The binder covers a surface of strands and loops on a sugar 3,4-ketoisomerase QdtA cupin domain-containing protein from the Parcubacteria group. This surface includes a polar, charged stretch near the N-terminus, nonpolar side chains on the strands, and a loop rich in prolines and aromatic rings.

Target sequence: MITGVLKLVNEDTRRTINEFNSTEGDFSVQQLDIKVSELPLGRHAHALKTETWVIEKGEGSALVAKVDKNGKLVEKPRKIDLLDGSILHLSQFEGHTLYFIPGSQAIHFSSKPFDYKKPDFVPCPELVKENFPELFE

Starting minibinder, 79 residues: QNDPNFKLKLLVTVDKDGNLSIEVLEASEEAAEELAEVSDKDIILWLRAQGYAERIGPGGSEPVELTKDEFEEAVSNWP

The predicted pose of the binder on its target:
């Protein structure tokens, strides 16, 4: 059994992040409070970890596409609508960028501890709404 | 897309314990305004993901220029 408390690890004018990072249990939890609109969150995939997003409160979208080892899209992205209670599970090499309205609150569960020295990020720079406007009306 | 008027040049330092820090060497007006809104931690995590800690090595420093696209990636990359 593992127990802990979320602690503030990052905050700026755009959002806050509170985190519990468990190396013993091989997981991490991050809780986000979104302060601004049109903040892209992600623009990447993960090579090693899986993730589950839970939308506690709010409204948003996830732009999702499978990518290769270099973060290049291997399919056309799709847009997933996110509302109160929405669940989004992401496997390895599923590129994702999430957008929320201000006041949204989300929790992010990872299958691995967050490594601040060597983060498990595979960049997906083209995975932004500006490159797929047809998906956003 | 990259904006030729966007300029951001950072001095990236790795201390003897492997911790990264950044210092602004040059910044256009747009880059400076956006930097004021964001945590350095986001940029540091992006630099680590790009391998800069290993490339520079403990006790070293290196100038790094970011394009607008790279900067936007860095500030969106966490979580």
């Amino acid at each position: 059994m593992i127990t802990g408390v979320l602690k503030l690890v990052n905050e700026d004018t755009r959002r806050t992040i509170n985190e519990f990072n468990s190396t013993e249990g091989d997981f991490s939890v991050q809780q986000l409070d979104i302060k601004v609109s049109e903040l892209p969150l992600g623009r990447h995939a993960h090579a090693l970890k899986t993730e589950t997003w839970v939308i506690e409160k709010g409204e948003g979208s996830a732009l999702v596409a499978k990518v290769d080892k270099n973060g290049k899209l291997v399919e056309k992205p799709r847009k997933i609508d996110l509302l109160d209670g929405s669940i989004l599970h992401l496997s390895q090499f599923e590129g994702h960028t999430l957008y929320f309205i201000p006041g949204s609150q989300a929790i992010h569960f990872s299958s691995k501890p967050f490594d601040y020295k060597k983060p498990d990020f595979v960049p997906c720079p083209e995975l932004v709404k500006e490159n797929f406007p047809e998906l956003f009306e | 897309q990259n904006d030729p008027n966007f300029k951001l040049k950072l001095l990236v330092t790795v201390d003897k314990d492997g911790n990264l820090s950044i210092e602004v060497l040059e910044a256009s007006e747009e880059a400076a305004e956006e930097l004021a809104e964001v945590s350095d931690k986001d940029i540091i995590l992006w630099l680590r993901a790009q391998g800069y800690a290993e490339r520079i090595g403990p006790g070293g420093s290196e100038p790094v220029e970011l394009t607008k696209d790279e900067f936007e990636e860095a500030v969106s990359n966490w979580p």

Nothing here has been measured: structures and effects on binding are all computed predictions. Each design makes replacements in the baseline, the best binder so far. Target residues are marked as such; all others are the binder's.

## Design 1

Problem: A quick check on Glu73 to Leu: predicted gain, loss, or wash?

Solution: A gain. In helix 4, Glu73 rests against target Pro123, whereas leucine meets target Arg43 and Pro125. A nonpolar side chain probably suits the proline ring and arginine's hydrocarbon stem. Leu73 enters the baseline.

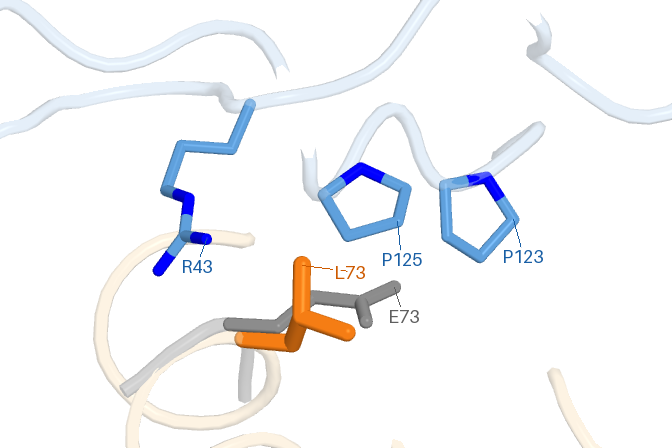
Glu73 to Leu beside target Arg43, Pro123 and Pro125, with the old side chain gray, the new one orange and target residues blue. In every panel, a dashed line is a polar contact in that particular model; the description keeps to bonds found in a majority of the models.

## Design 2

Problem: What do Ser39 to Pro, Val75 to Glu and Asn77 to Pro do to predicted binding?

Solution: They weaken it greatly. Loop position 39 loses hydrogen bonds to target Asn10 and Asp12, and position 77 in helix 4 loses those to target His44. Proline's inability to donate hydrogen bonds may contribute. Glu75 keeps the backbone bond to target Arg14. The baseline stands.

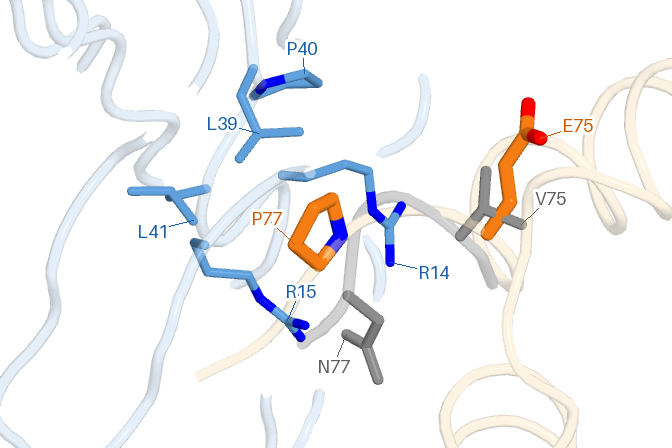
Asn77 to Pro and Val75 to Glu near target Arg14, Arg15 and Leu41, with the old binder laid onto the new pose.

## Design 3

Problem: With Glu37 to Gln, Leu45 to Glu and Arg48 to Ser, is binding predicted to be tighter than the baseline's?

Solution: No, looser, so none is kept. In helix 2, Leu45 touches target Phe114, Tyr116, Pro119 and Phe121; glutamate loses the last two, and its charge may suit this nonpolar patch poorly. Ser48 also loses target Pro119, and Gln37 drops a hydrogen bond to target Thr13.

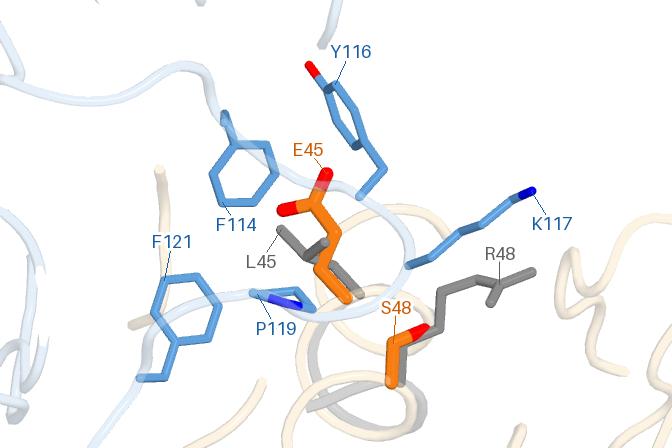
Leu45 to Glu and Arg48 to Ser beside target Phe114, Tyr116, Lys117, Pro119 and Phe121.

## Design 4

Problem: True or false: Leu45 to Ile changes predicted binding very little.

Solution: True. Isoleucine covers the same target patch, apparently because it matches leucine in size and nonpolar character. The baseline keeps Leu45.

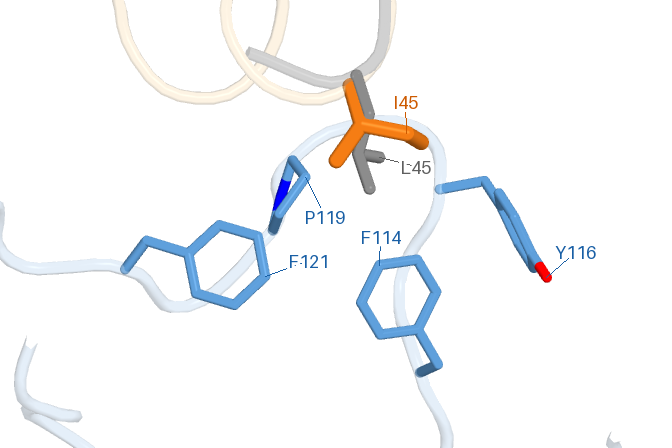
Leu45 to Ile beside target Phe114, Tyr116, Pro119 and Phe121.

## Design 5

Problem: Determine whether Glu37 to Asp, Leu45 to Phe and Ser76 to Asn together retain, exceed, or fall short of the baseline's predicted binding.

Solution: They fall short and are dropped. All three positions keep their partners, although Trp78 loses a backbone hydrogen bond to target Arg15. The contacts offer no clear cause.

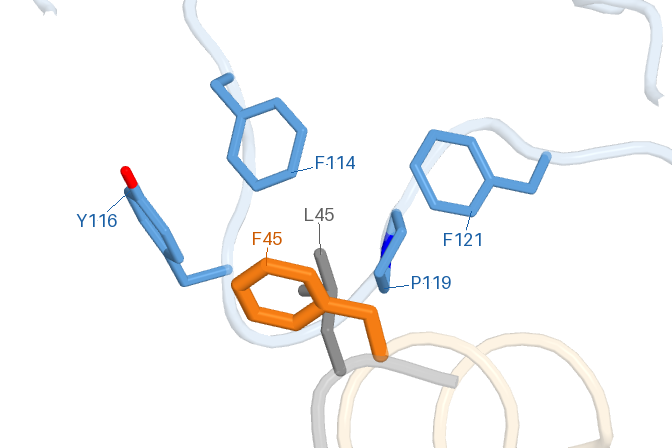
Leu45 to Phe beside target Phe114, Tyr116, Pro119 and Phe121.

## Design 6

Problem: Lys41 to Arg, Leu45 to Met and Leu73 to Phe: predicted gain, loss, or wash?

Solution: A large loss. Arg41 in helix 2 and Phe73 add contacts, but Met45 loses target Phe121, and Trp78 loses its links to target Val9, Arg15 and Gln30. Those losses may outweigh the additions. The baseline stays.

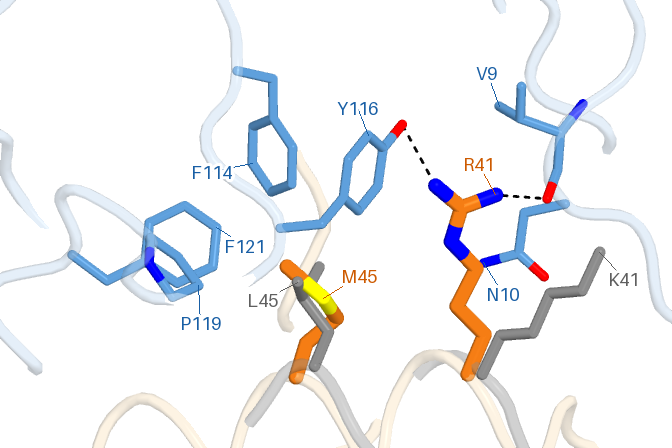
Leu45 to Met and Lys41 to Arg near target Val9, Asn10, Tyr116 and Phe121.

## Design 7

Problem: What does Asp42 to Trp do to modelled binding?

Solution: It weakens it. From helix 2, Asp42 forms salt bridges with target Arg14 and Arg15, despite the like charge of target Asp12 nearby. Tryptophan lies against target Asn10, Arg15 and Ile17, but the bridges vanish, as do Ser39's hydrogen bonds. Charge pairing seems worth more than bulk here, and Asp42 stays.

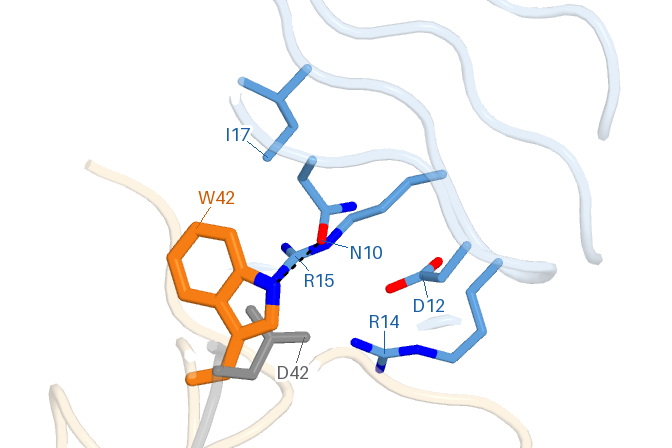
Asp42 to Trp among target Asn10, Asp12, Arg14, Arg15 and Ile17.

## Design 8

Problem: Is the Ser76 to Met variant expected to bind more tightly than the baseline?

Solution: No, less tightly. Either residue in this helix 4 position touches target Pro40 and Arg43 and bonds backbone to backbone with target Gly42, so the contacts leave the loss unexplained. Ser76 stays.

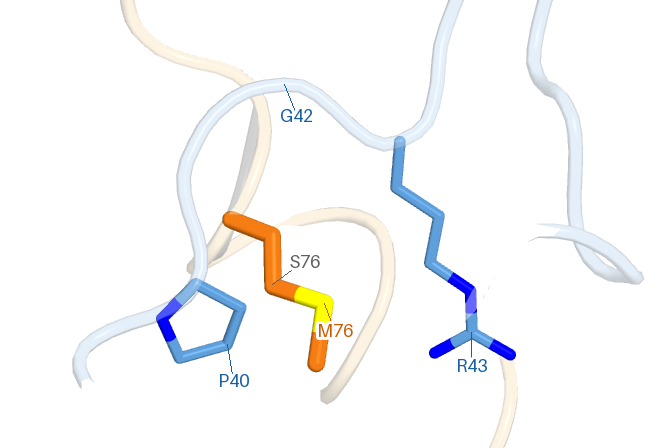
Ser76 to Met beside target Pro40, Gly42 and Arg43.

## Design 9

Problem: True or false: Leu45 to Asn, Glu54 to Asp and Pro79 to Gly hardly change predicted binding.

Solution: False; it deteriorates, and the baseline stands. Asn45 only grazes the nonpolar patch, while glycine gives up the terminal proline's packing against target Leu32, Leu41 and Trp53. Lost nonpolar contact is a plausible cause. Position 54, in helix 3, has little contact to lose.

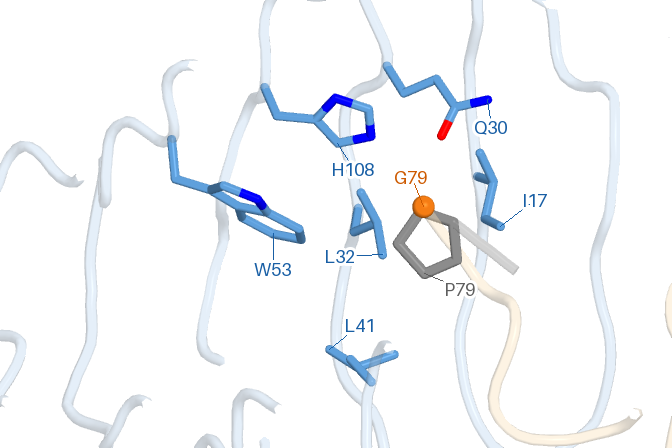
Pro79 to Gly near target Leu32, Leu41, Trp53 and His108.

## Design 10

Problem: Do Glu37 to Lys, Leu45 to Ile and Asn77 to Leu together retain, exceed, or fall short of the baseline's computed binding?

Solution: They exceed it, and all join the baseline. Leu77 trades a side-chain hydrogen bond to target His44 for added packing on target His44 and Pro123. Lys37, in helix 1, bonds backbone to backbone with target Thr13. Ile45 keeps the same partners and is neutral alone, suggesting that the gain needs one or both of the others.

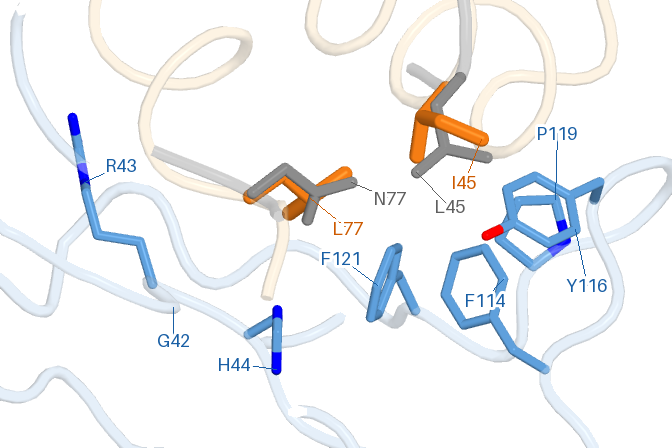
Leu45 to Ile and Asn77 to Leu near target His44, Phe114, Tyr116 and Phe121.

## Design 11

Problem: A quick check on Ala49 to Val, Gln50 to Met and Pro63 to Val: predicted gain, loss, or wash?

Solution: A gain, and all three are carried forward. In helix 2, Ala49 only brushes target Pro119 and Phe121; valine settles against both and target Pro123. Position 50 stays marginal and position 63 has no lasting contact, so better filling at 49 is a likely, though unisolated, explanation.

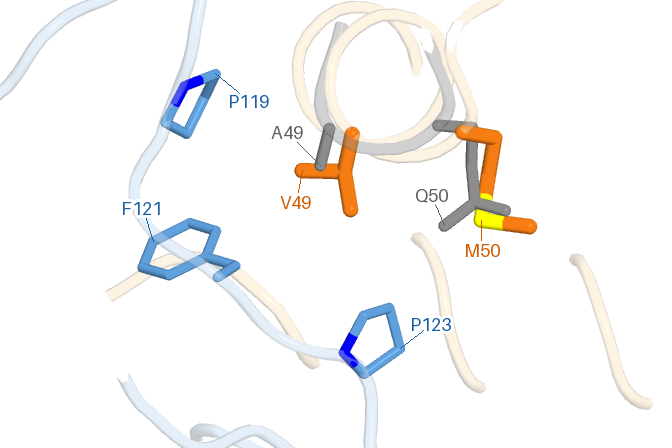
Ala49 to Val and Gln50 to Met beside target Pro119, Phe121 and Pro123.

## Design 12

Problem: What do Glu72 to Asp, Leu77 to Asn and Pro79 to Leu do to predicted binding?

Solution: Nothing notable, so the baseline stays. Asn77 leaves target His44 and Pro123 for hydrogen bonds to target Arg15, Pro40 and Gly42. Leu79 keeps target Leu32 and Trp53 and reaches further, including to target Ile17. Position 72 remains peripheral. These exchanges may balance out.

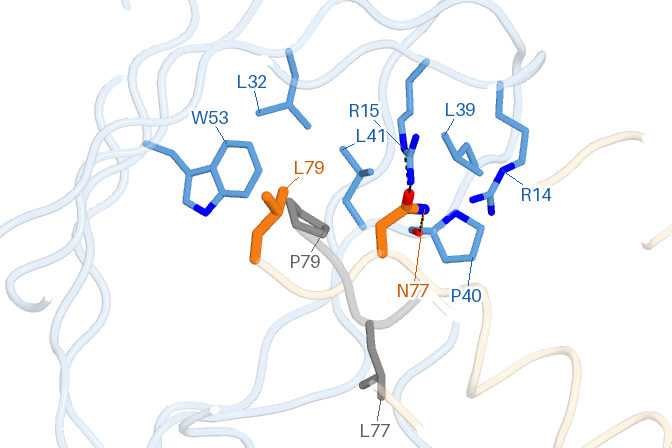
Pro79 to Leu and Leu77 to Asn near target Arg15, Leu32, Pro40 and Trp53.

## Design 13

Problem: Do Lys41 to His, Arg48 to Lys and Leu77 to Val give tighter modelled binding than the baseline?

Solution: No, weaker, and none is kept. His41 loses packing on target Asn10, and Val77 swaps packing on target His44 and Pro123 for target Phe121. Their shorter reach may cost more than Lys48 gains by bonding to the backbone of target Tyr116.

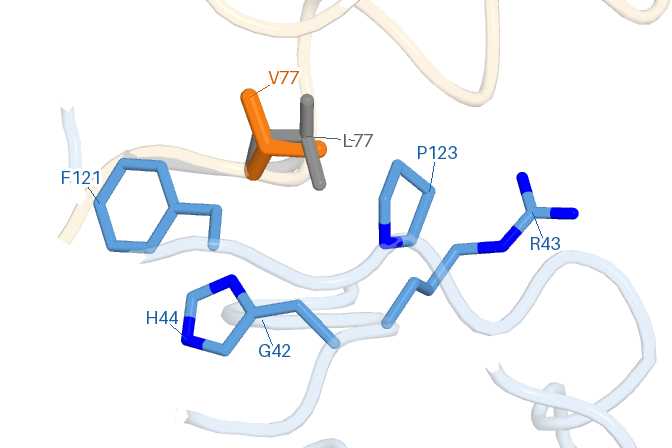
Leu77 to Val beside target His44, Phe121 and Pro123.

## Design 14

Problem: True or false: Leu73 to Lys leaves predicted binding close to the baseline's.

Solution: False; it deteriorates sharply. Leucine now touches target Arg43, Pro123 and Pro125, and lysine keeps only the last. Lost packing and repulsion from the arginine probably both matter. Leu73 stays.

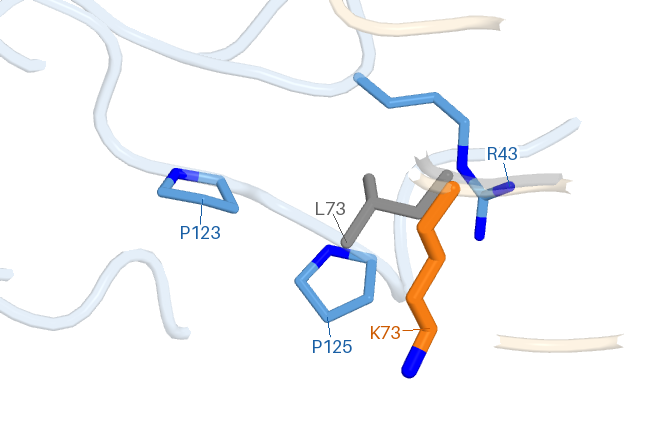
Leu73 to Lys beside target Arg43, Pro123 and Pro125.

## Design 15

Problem: Determine whether Ser39 to His, Leu77 to His and Trp78 to Leu together retain, exceed, or fall short of the baseline's predicted binding.

Solution: They fall far short and are dropped. In the tail, Trp78 lies against target Val9, Asn10, Ile17, Phe114 and Tyr116 and hydrogen-bonds to target Arg15 and Gln30; leucine makes only glancing contacts. His39 also loses serine's hydrogen bonds. The new bonds from His77 to target Gly42 and His44 apparently cannot compensate.

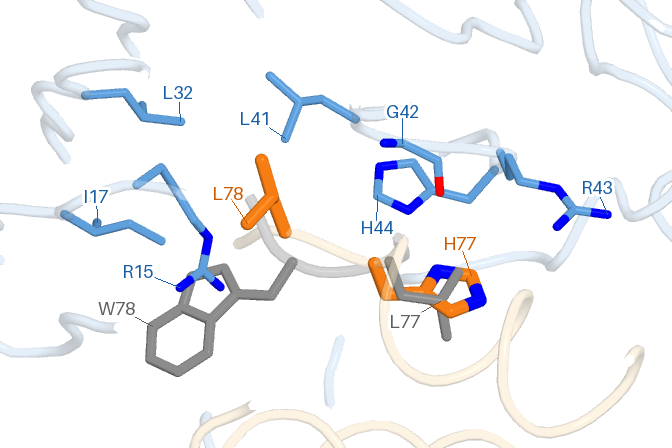
Trp78 to Leu and Leu77 to His near target Arg15, Ile17, Gly42 and His44.

## Design 16

Problem: Ser39 to Ile, Arg48 to Met and Leu77 to Ile: predicted gain, loss, or wash?

Solution: A large loss. The replacements remove a hydrogen-bonding hydroxyl at 39 and a charge at 48, but the binder cannot be placed reliably, so no new contacts can explain the result. The baseline stands.

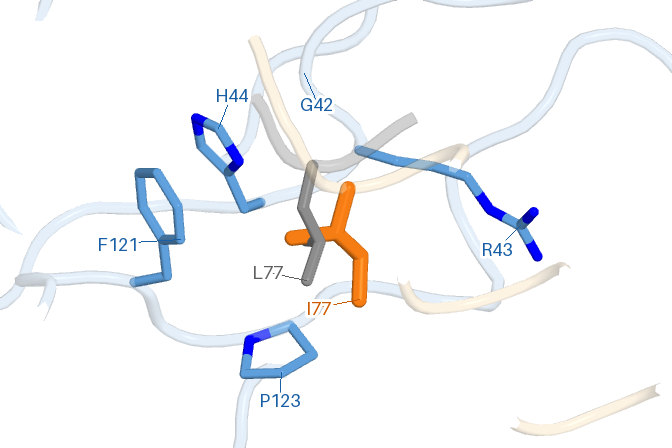
Leu77 to Ile with target His44, Phe121 and Pro123.

## Design 17

Problem: What do Asn19 to Asp, Ser39 to Asn and Pro79 to Val do to computed binding?

Solution: It holds steady, and the baseline is unchanged. Asn39 preserves hydrogen bonds to target Asn10 and Asp12, and Val79 keeps proline's nonpolar partners, so similar chemistry seems to suffice. Position 19, in strand 2, still just skims target Lys117.

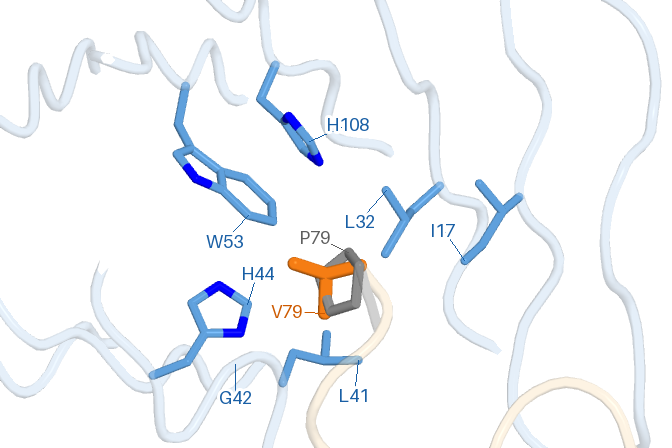
Pro79 to Val near target Leu32, Leu41, Trp53 and His108.

## Design 18

Problem: With Lys37 to Asn, Ile45 to Tyr and Trp78 to His, is binding predicted to be tighter than the baseline's?

Solution: No, looser, so none is kept. Asn37 still bonds to target Thr13 and Tyr45 covers the nonpolar patch, but His78 touches only target Arg15 and Leu41. Its smaller ring probably cannot span tryptophan's site.

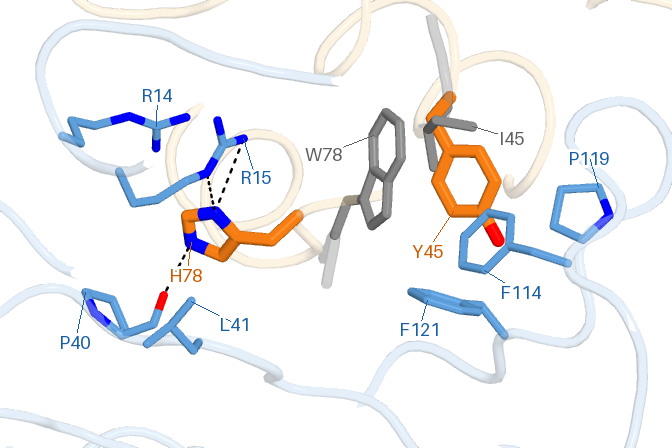
Trp78 to His and Ile45 to Tyr near target Arg15, Leu41, Phe114 and Phe121.

## What the target wants

Design 11 is the best overall, with predicted binding far better than the start's. It carries Lys37, Ile45, Val49, Met50, Val63, Leu73 and Leu77.

Final sequence: QNDPNFKLKLLVTVDKDGNLSIEVLEASEEAAEELAKVSDKDIIIWLRVMGYAERIGPGGSEVVELTKDEFELAVSLWP

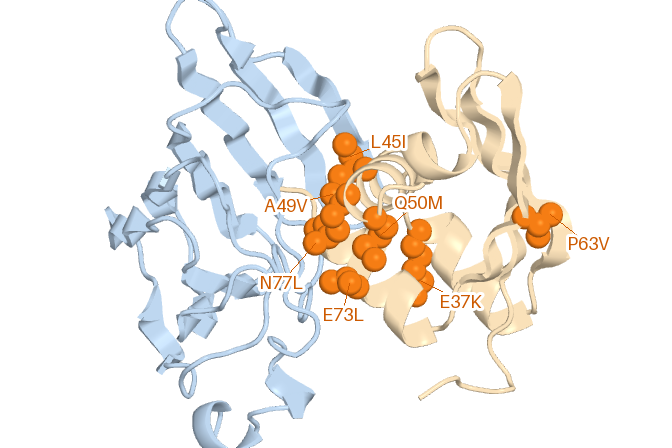
The final complex, with the target pale blue, the binder pale orange and side chains that differ from the start as orange spheres.

The predictions favor branched nonpolar side chains along the target's loop from Phe114 to Pro125: leucine or isoleucine at binder position 45, leucine at 73 and, on evidence from combined replacements, valine at 49 and leucine at 77, where asparagine can also serve. In the tail, they favor Trp78 followed by a nonpolar residue, with proline, leucine and valine all accommodated.

Facing the target's polar stretch, they favor Asp42 for its salt bridges and a small hydrogen-bonding residue, serine or asparagine, at 39.

They argue against charge at 73, tryptophan at 42 and methionine at 76. Less certainly, because these replacements come with others, they also disfavor glutamate or asparagine at 45, a smaller side chain at 78 and glycine at 79.